# Side-chain substitutions in a minibinder against a universal stress protein

The target is a universal stress protein, or possibly one domain of it. Its binding site combines helices, a short stretch of strand and several loops, with hydrophobic side chains lying beside charged ones.

Target sequence: MVEKRVVVGIDGAGDSESAIRWGAVEAAAHGVGLHLVHAFVWAEFRVPTGPSDAAPGLRAAADKIVADALDLARTFEPRVAVTADRVDGFSSPVLLAESRNAELIVIGSRDAGRALGLLVGSTGLELAAHAHCPVVAVRPAEDAVIGNRVVIGYDGSPAADAAVDFGLQYADRHGLVARIVTVRSEDEDEVASPLQTRPGTQAAEVVQVSGHPAELLLEWSADAQLLVVGSRGRGGFAGLLLGSVSQTVLHQAPCPVAVIPTSALDSHPTR

Starting 72-residue minibinder: SSFMLEGLSPEEQQEILELFGQIFQALEEGNIEEAKRLRAQLKEKLPHLEGRPREVVSNFVNLFRVMIEAQQ

This is the structural model for those sequences.
């Protein structure tokens, strides 16, 4: 079995630097390697659209994108083992295949343009919906949030349980304060809070609020270094793989967002 | 397999493919300023694209940038 690595999707755009930096730092924190993936649909370019001798220039340009990304990763974390691949195909299927054996996947934001404020486009949403590991979307943003918190959304669902585990471990690895935001409706039964009996939550700030979950999570994450949510919430529709809260925070969060699948609970490594 | 710009109207596909060809021609001729101008036009399409067509165009925008830089 190949040792799990942090995987970063790259495309040579300027915001790839933020994704590479985040991934390299996280690989170092996990004590694992870093793998950079550049997906390119080379095979489909064989459609006769111009001189066939243009292909070597495109291949050389793709190779340079990969080489530059490797150099950058080594600058950020010289002690992390880093590898890279140029893979024929669209990024979502390629990264989904990587997700089966990845510790987590990091993707950058889309270029500036379509509807201000979007962190990811439909391709990034597809990855977050189907990945077999945590997916982290980062902004090319100038400044990381300067706070010292990891904010975790919790609604009692299995994916939210996985999000709590991820967020607490992340906070511990990085010396941050975990803040668990539980959003309840007025109609919820009074039940012993699963968080109060859950190992590791005693060191966390637990906030219980009423209202609209996505709005409250965005508000409470204004000073967060990371917002962590499960891929689905309570009572999701059959066939919906990504809940409305996760879609909203992936679009609008001012900080990196980690989306944690339910399957992450079943694949916890014992190393 | 599907054409890599599927999902766009035939007019949009033709416009993008024409830009690809014009950029390749400008680079072959060493006309770097024209290649830059045409790449800027191509890049302006990204905010209006989604899904796989957007990914294709974004990849070419980045590859053309690298190719232009190599000639400077």
């Amino acid at each position: 079995m190949v040792e799990k690595r942090v995987v970063v999707g790259i495309d040579g755009a300027g915001d790839s630097e933020s994704a590479i930096r985040w991934g390299a730092v996280e690989a170092a924190a996990h004590g694992v390697g870093l793998h950079l993936v550049h997906a390119f649909v080379w095979a489909e370019f064989r459609v006769p659209t111009g001189p066939s001798d243009a292909a070597p220039g495109l291949r050389a340009a793709a190779d340079k994108i990969v080489a530059d990304a490797l150099d950058l990763a080594r600058t950020f974390e010289p002690r992390v083992a880093v590898t890279a691949d140029r893979v024929d195909g669209f990024s979502s299927p390629v990264l989904l295949a990587e997700s089966r054996n990845a510790e987590l996947i990091v993707i950058g934001s889309r270029d500036a343009g379509r509807a201000l404020g979007l962190l990811v486009g439909s391709t990034g949403l597809e990855l977050a919906a189907h990945a077999h590991c945590p997916v982290v979307a980062v902004r090319p943003a100038e400044d990381a949030v300067i706070g010292n918190r990891v904010v975790i959304g919790y609604d009692g669902s299995p994916a939210a349980d996985a999000a709590v585990d991820f967020g607490l471990q992340y906070a511990d690895r990085h010396g941050l304060v975990a803040r668990i935001v539980t959003v309840r409706s007025e109609d919820e039964d009074e039940v012993a809070s699963p968080l109060q009996t859950r190992p590791g939550t005693q060191a966390a700030e637990v906030v219980q609020v009423s209202g609209h979950p996505a709005e409250l999570l965005l508000e409470w994450s204004a000073d967060a270094q990371l917002l962590v949510v499960g891929s689905r919430g309570r009572g999701g529709f059959a066939g919906l793989l990504l809940g409305s809260v996760s879609q909203t925070v992936l679009h609008q969060a001012p900080c990196p967002v980690a989306v944690i699948p339910t399957s992450a609970l079943d694949s916890h490594p014992t190393r | 397999s599907s054409f890599m710009l599927e999902g766009l109207s035939p007019e949009e596909q033709q416009e993008i493919l024409e830009l690809f060809g014009q950029i390749f021609q400008a680079l072959e001729e060493g006309n770097i300023e024209e290649a830059k101008r045409l790449r800027a036009q191509l890049k302006e399409k990204l905010p209006h694209l989604e899904g796989r067509p957007r990914e294709v165009v974004s990849n070419f925008v980045n590859l053309f940038r690298v190719m232009i830089e190599a000639q400077q």

All structures and binding outcomes here came from computation, and none was measured. The binder initially made most of its contacts through its third helix. Each mutant was built on, and compared with, the best design so far, called the baseline.

## Phe24→Leu

Predicted affinity increased, and this mutant became the baseline. In the binder's first helix, Phe24 had rested against target Phe45, Ala54 and Leu58. Leucine kept the last two and exchanged Phe45 for Thr49, while binder Met4 reached target Val41. The smaller side chain may have fitted this patch more comfortably, outweighing a lost hydrogen bond between binder Gly51 and target Ser122.

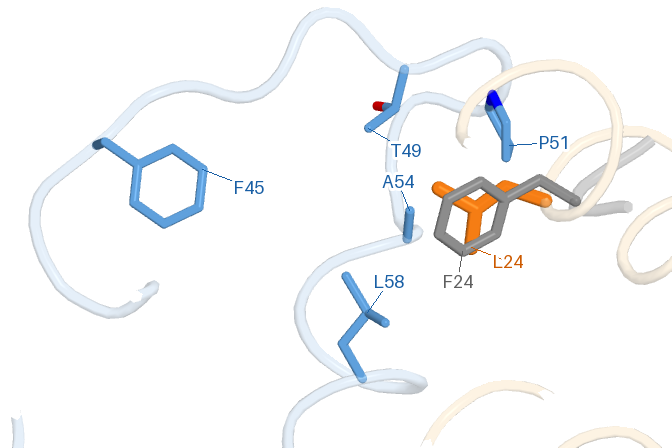
Phe24→Leu near target Phe45, Thr49, Ala54 and Leu58, with the old side chain gray, the new one orange and target residues blue. Here and below, any dashes link polar atoms that lie close in one sampled model; the text follows the consensus of the predictions, so the two can differ.

## Leu17→Met

The prediction was essentially unchanged, so the baseline stayed. This first-helix leucine had contacted target Pro48, whereas the more flexible methionine only grazed target Arg46, Val47 and Pro48.

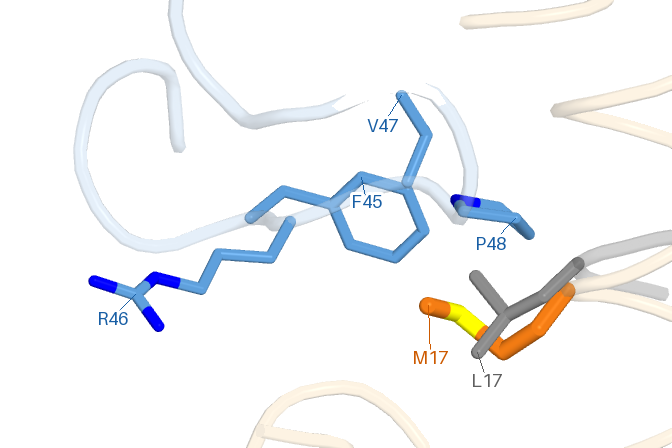
Leu17→Met beside target Phe45, Arg46, Val47 and Pro48.

## Glu28→Asp

This mutant scored level with the baseline and was not kept. Shortening the first-helix side chain preserved its charge, and neither version made lasting contact with the target.

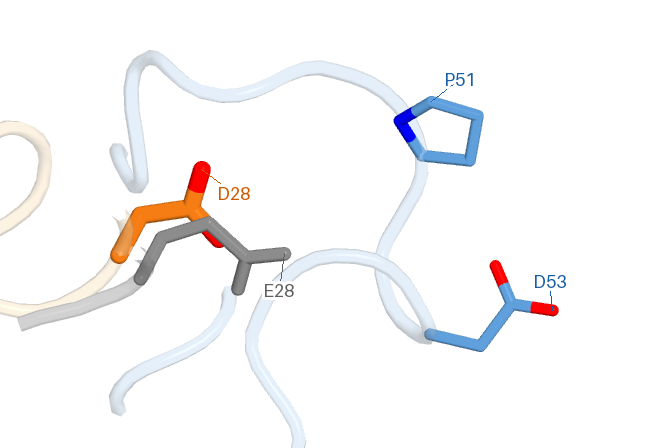
Glu28→Asp with target Pro51 and Asp53.

## Glu28→Arg and Arg52→Met

The pair came out behind in the prediction. Arg28 only brushed target Asp53, while Met52, in the third helix, lay against target Phe90 as arginine had. The binder shifted, and its Asn59 and Phe60 lost contact with target Phe40. That movement may explain the setback, but neither substitution could be singled out.

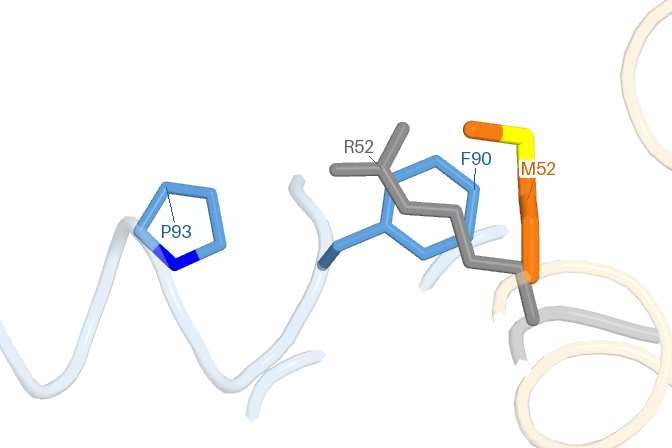
Arg52→Met beside target Phe90 and Pro93.

## Arg65→Tyr and Met67→Arg

Predicted affinity fell sharply. Late in the third helix, Tyr65 lost arginine's light contact with target Gly12 and Ala13. Arg67 kept methionine's contact with target Gly57 but traded Leu58 for Ala61. Placing a charge against this nonpolar surface was a plausible cost, although either substitution could have contributed.

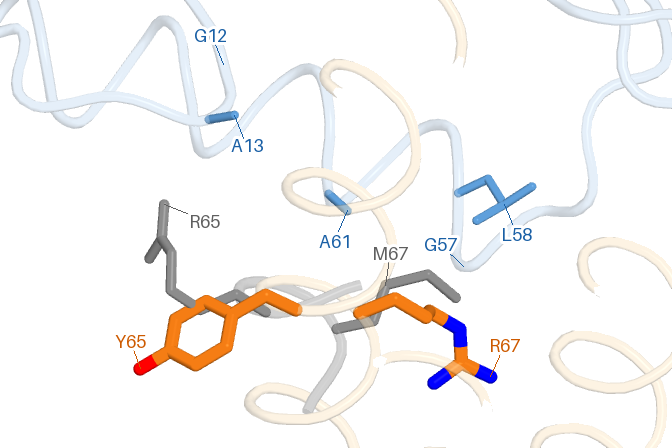
Arg65→Tyr and Met67→Arg with target Gly12, Ala13, Gly57, Leu58 and Ala61.

## Glu55→Leu and Leu63→Phe

This mutant scored far below the baseline, and its placement was too uncertain to assign contacts. Binder Glu55 had hydrogen-bonded to both the side chain and backbone of target Ser91, which a leucine side chain cannot do. Binder Leu63 had nestled among target Phe40, Leu58, Ala61 and Ala62, where a rigid ring might be crowded. Both explanations remained tentative.

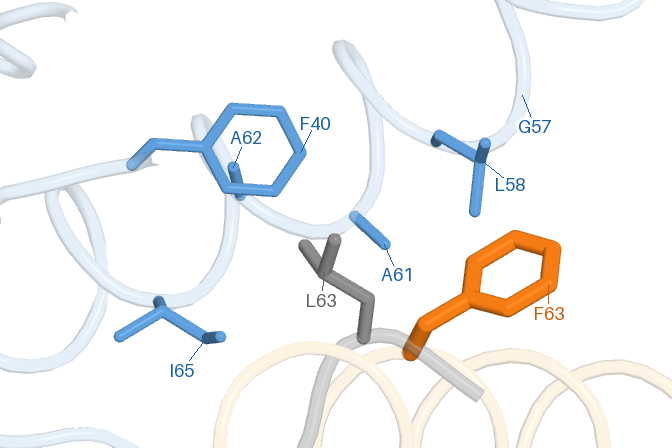
Leu63→Phe among target Phe40, Leu58, Ala61 and Ala62.

## Met4→Pro and Arg54→Tyr

Predicted affinity rose, and both substitutions entered the baseline. In the binder's N-terminal loop, Met4 had touched target Val41 and Phe45, whereas Pro4 met Glu44, Phe45 and Phe90. In the third helix, Arg54 had lacked a stable partner, but Tyr54 lay against target Arg110. Binder Glu55, Asn59 and Phe60 also gained contact with target Val41, the latter two leaving Phe40.

Proline restricts a loop's motion, and an aromatic ring suits an arginine neighbor better than another positive charge does. Either effect could have helped.

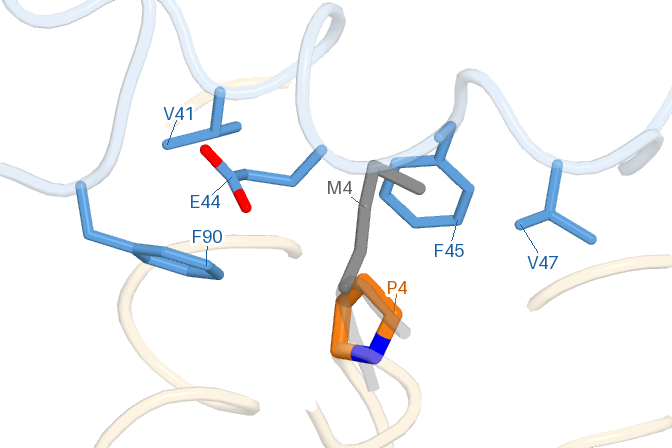
Met4→Pro with target Val41, Glu44, Phe45 and Phe90.

## Phe20→Gln and Tyr54→His

The combination was computed to be strongly unfavorable. Binder Gln20 lost phenylalanine's faint contact with target Phe45, and the smaller His54 only skimmed target Arg110 and Asp111. Binder Glu50 lost its salt bridge to target Arg110, and binder Asn59 its hydrogen bond to the backbone of target Ala39. Reduced packing at either substituted position may have loosened the interface.

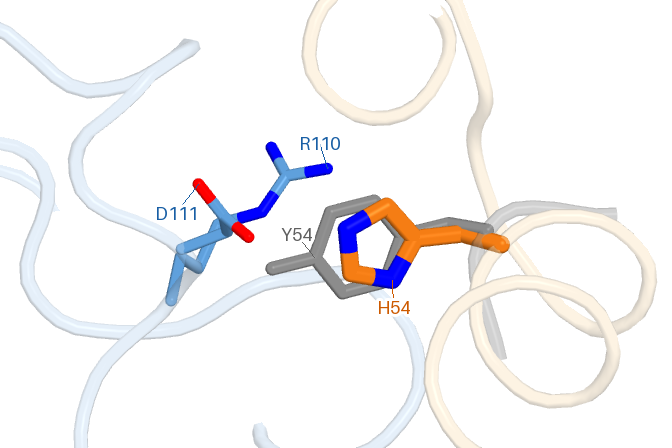
Tyr54→His beside target Arg110 and Asp111.

## Leu17→Met and Asn59→His

Predicted affinity held roughly steady, and the baseline was retained. Binder Met17 sat closer against target Phe45 than leucine had. In the third helix, His59 added contact with target Phe40 and hydrogen-bonded to the backbone of Val41 instead of Ala39. These gains may have offset losses elsewhere, including the salt bridge from binder Glu50.

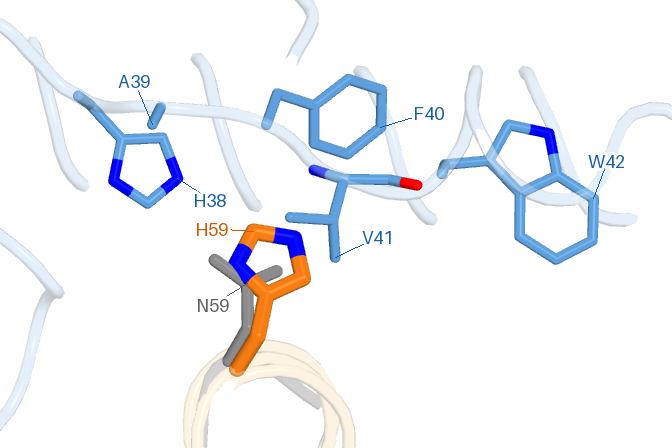
Asn59→His along target Ala39, Phe40 and Val41.

## Leu17→Met with Pro4 and Tyr54 present

The mutant tied approximately with the baseline and was set aside. Methionine contacted target Phe45 and Pro48, where leucine had only grazed Phe45, but the extra contact brought no clear predicted benefit.

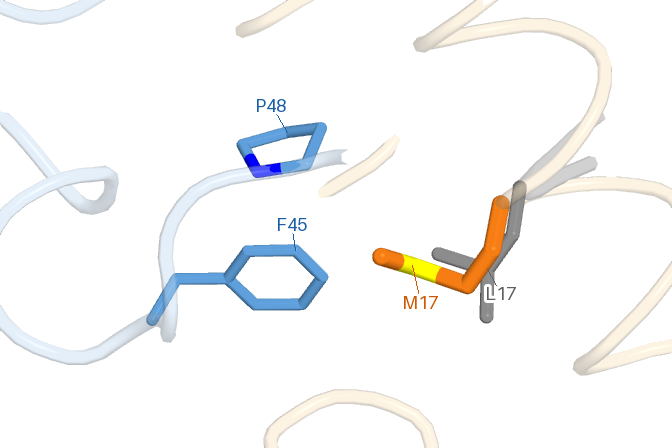
Leu17→Met beside target Phe45 and Pro48.

## Glu55→Tyr and Asn62→His

Predicted affinity decreased. Binder Tyr55 hydrogen-bonded to the backbone of target Ala39 but gave up glutamate's bonds to Ser91 and its contact with Phe90. Farther along the helix, His62 still touched target Ala13 but lacked asparagine's bond to the Asp11 backbone. The salt bridge from binder Glu50 also disappeared. One new hydrogen bond apparently could not replace these polar contacts.

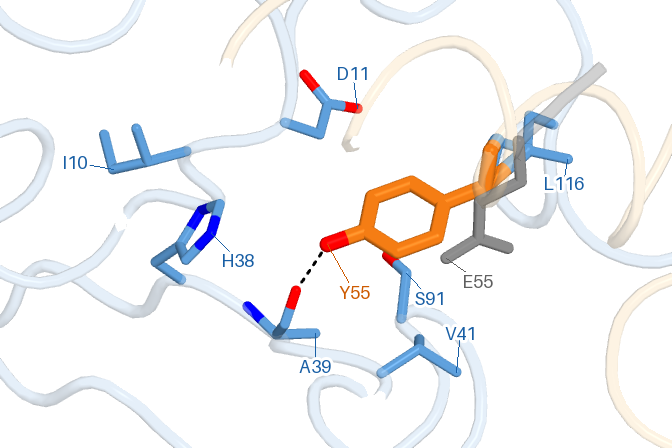
Glu55→Tyr with target Ala39, Val41 and Ser91.

## Tyr54→Arg and Val66→Ile

This pair came out far behind in the prediction. Binder Arg54 left target Arg110 to hydrogen-bond with the Ala112 backbone, and the salt bridge from binder Glu50 was lost. Binder Ile66 touched the same target residues as valine: Ala61, Lys64 and Ile65. Charge repulsion at position 54 was a plausible cause, but crowding by the larger isoleucine could not be excluded.

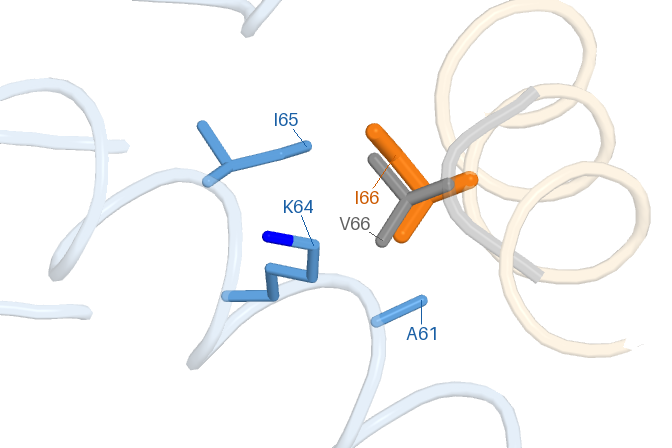
Val66→Ile against target Ala61, Lys64 and Ile65.

## Leu63→Met

Predicted affinity hardly moved, leaving the baseline in place. Methionine kept leucine's contacts with target Phe40, Leu58 and Ala61, though not Ala62, suggesting that this pocket accepted a flexible hydrophobic side chain of similar size.

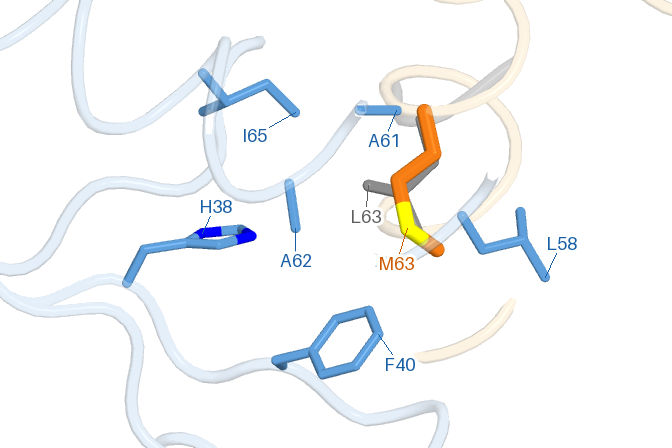
Leu63→Met among target Phe40, Leu58, Ala61 and Ala62.

## Arg52→Lys

The mutant scored about even with the baseline and was not adopted. Lysine lay against target Phe90 as arginine had, probably because both offer an aromatic ring a long chain with a positive tip.

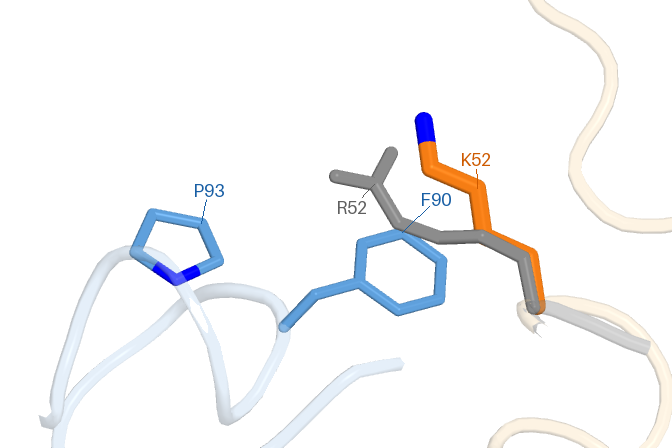
Arg52→Lys beside target Phe90 and Pro93.

## Arg52→Asp and Ser58→Asp

Predicted affinity fell steeply. Binder Asp52 left target Phe90 and hydrogen-bonded to Ser122. Nearby in the third helix, Asp58 put a negative charge close to target Asp11, which serine had only lightly touched. Binder Glu55 also lost contact with target Val41 and Phe90, and binder Glu50 lost its salt bridge. Repulsion and lost packing may both have contributed.

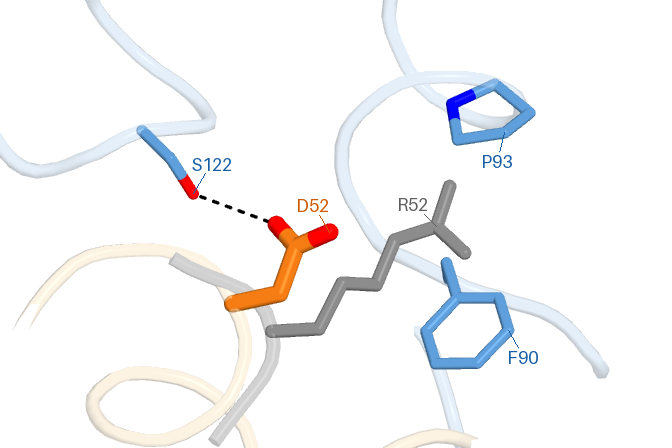
Arg52→Asp with target Phe90, Pro93 and Ser122.

## The resulting design

The best design carried Met4→Pro, Phe24→Leu and Arg54→Tyr. It scored far above the starting binder, with a confidently predicted interface.

Final sequence: SSFPLEGLSPEEQQEILELFGQILQALEEGNIEEAKRLRAQLKEKLPHLEGRPYEVVSNFVNLFRVMIEAQQ

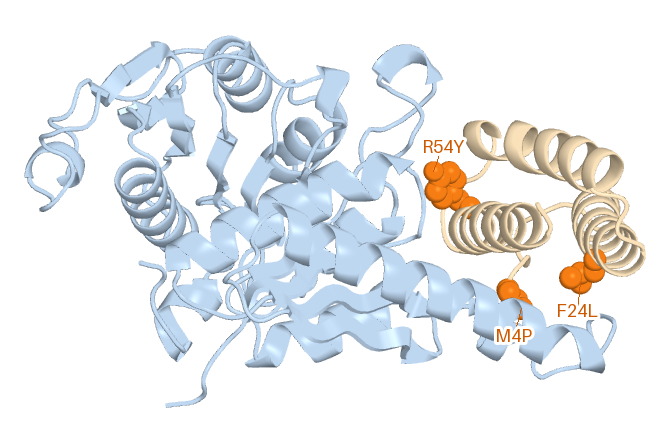
The final complex, with the target pale blue, the binder pale orange and the side chains that differ from the start as orange spheres.

## What this target wants from a binder

The predictions favored a third helix combining hydrophobic and polar contacts. Binder Val56, Phe60, Leu63, Val66 and Met67 covered the target's nonpolar surface, including Phe45, Leu58 and Ala61, and methionine also served at 63. Binder Glu55 hydrogen-bonded to target Ser91, while binder Asn59, Asn62 and Arg65 bonded to the target backbone.

Around this core, the models preferred leucine to phenylalanine at binder position 24, and favored Pro4 together with Tyr54, whose ring lay against target Arg110. Arginine or lysine at binder position 52 suited target Phe90. Binder Glu50 paired with target Arg110, although one mutant lost that salt bridge without a net predicted cost.

The predictions argued against like charges near target Asp11 or Arg110, a charge at binder position 67, extra bulk at 63 or 66, and losing the hydrogen bonds of binder Glu55 or Asn62. Each warning came from paired substitutions, so the individual costs remained uncertain.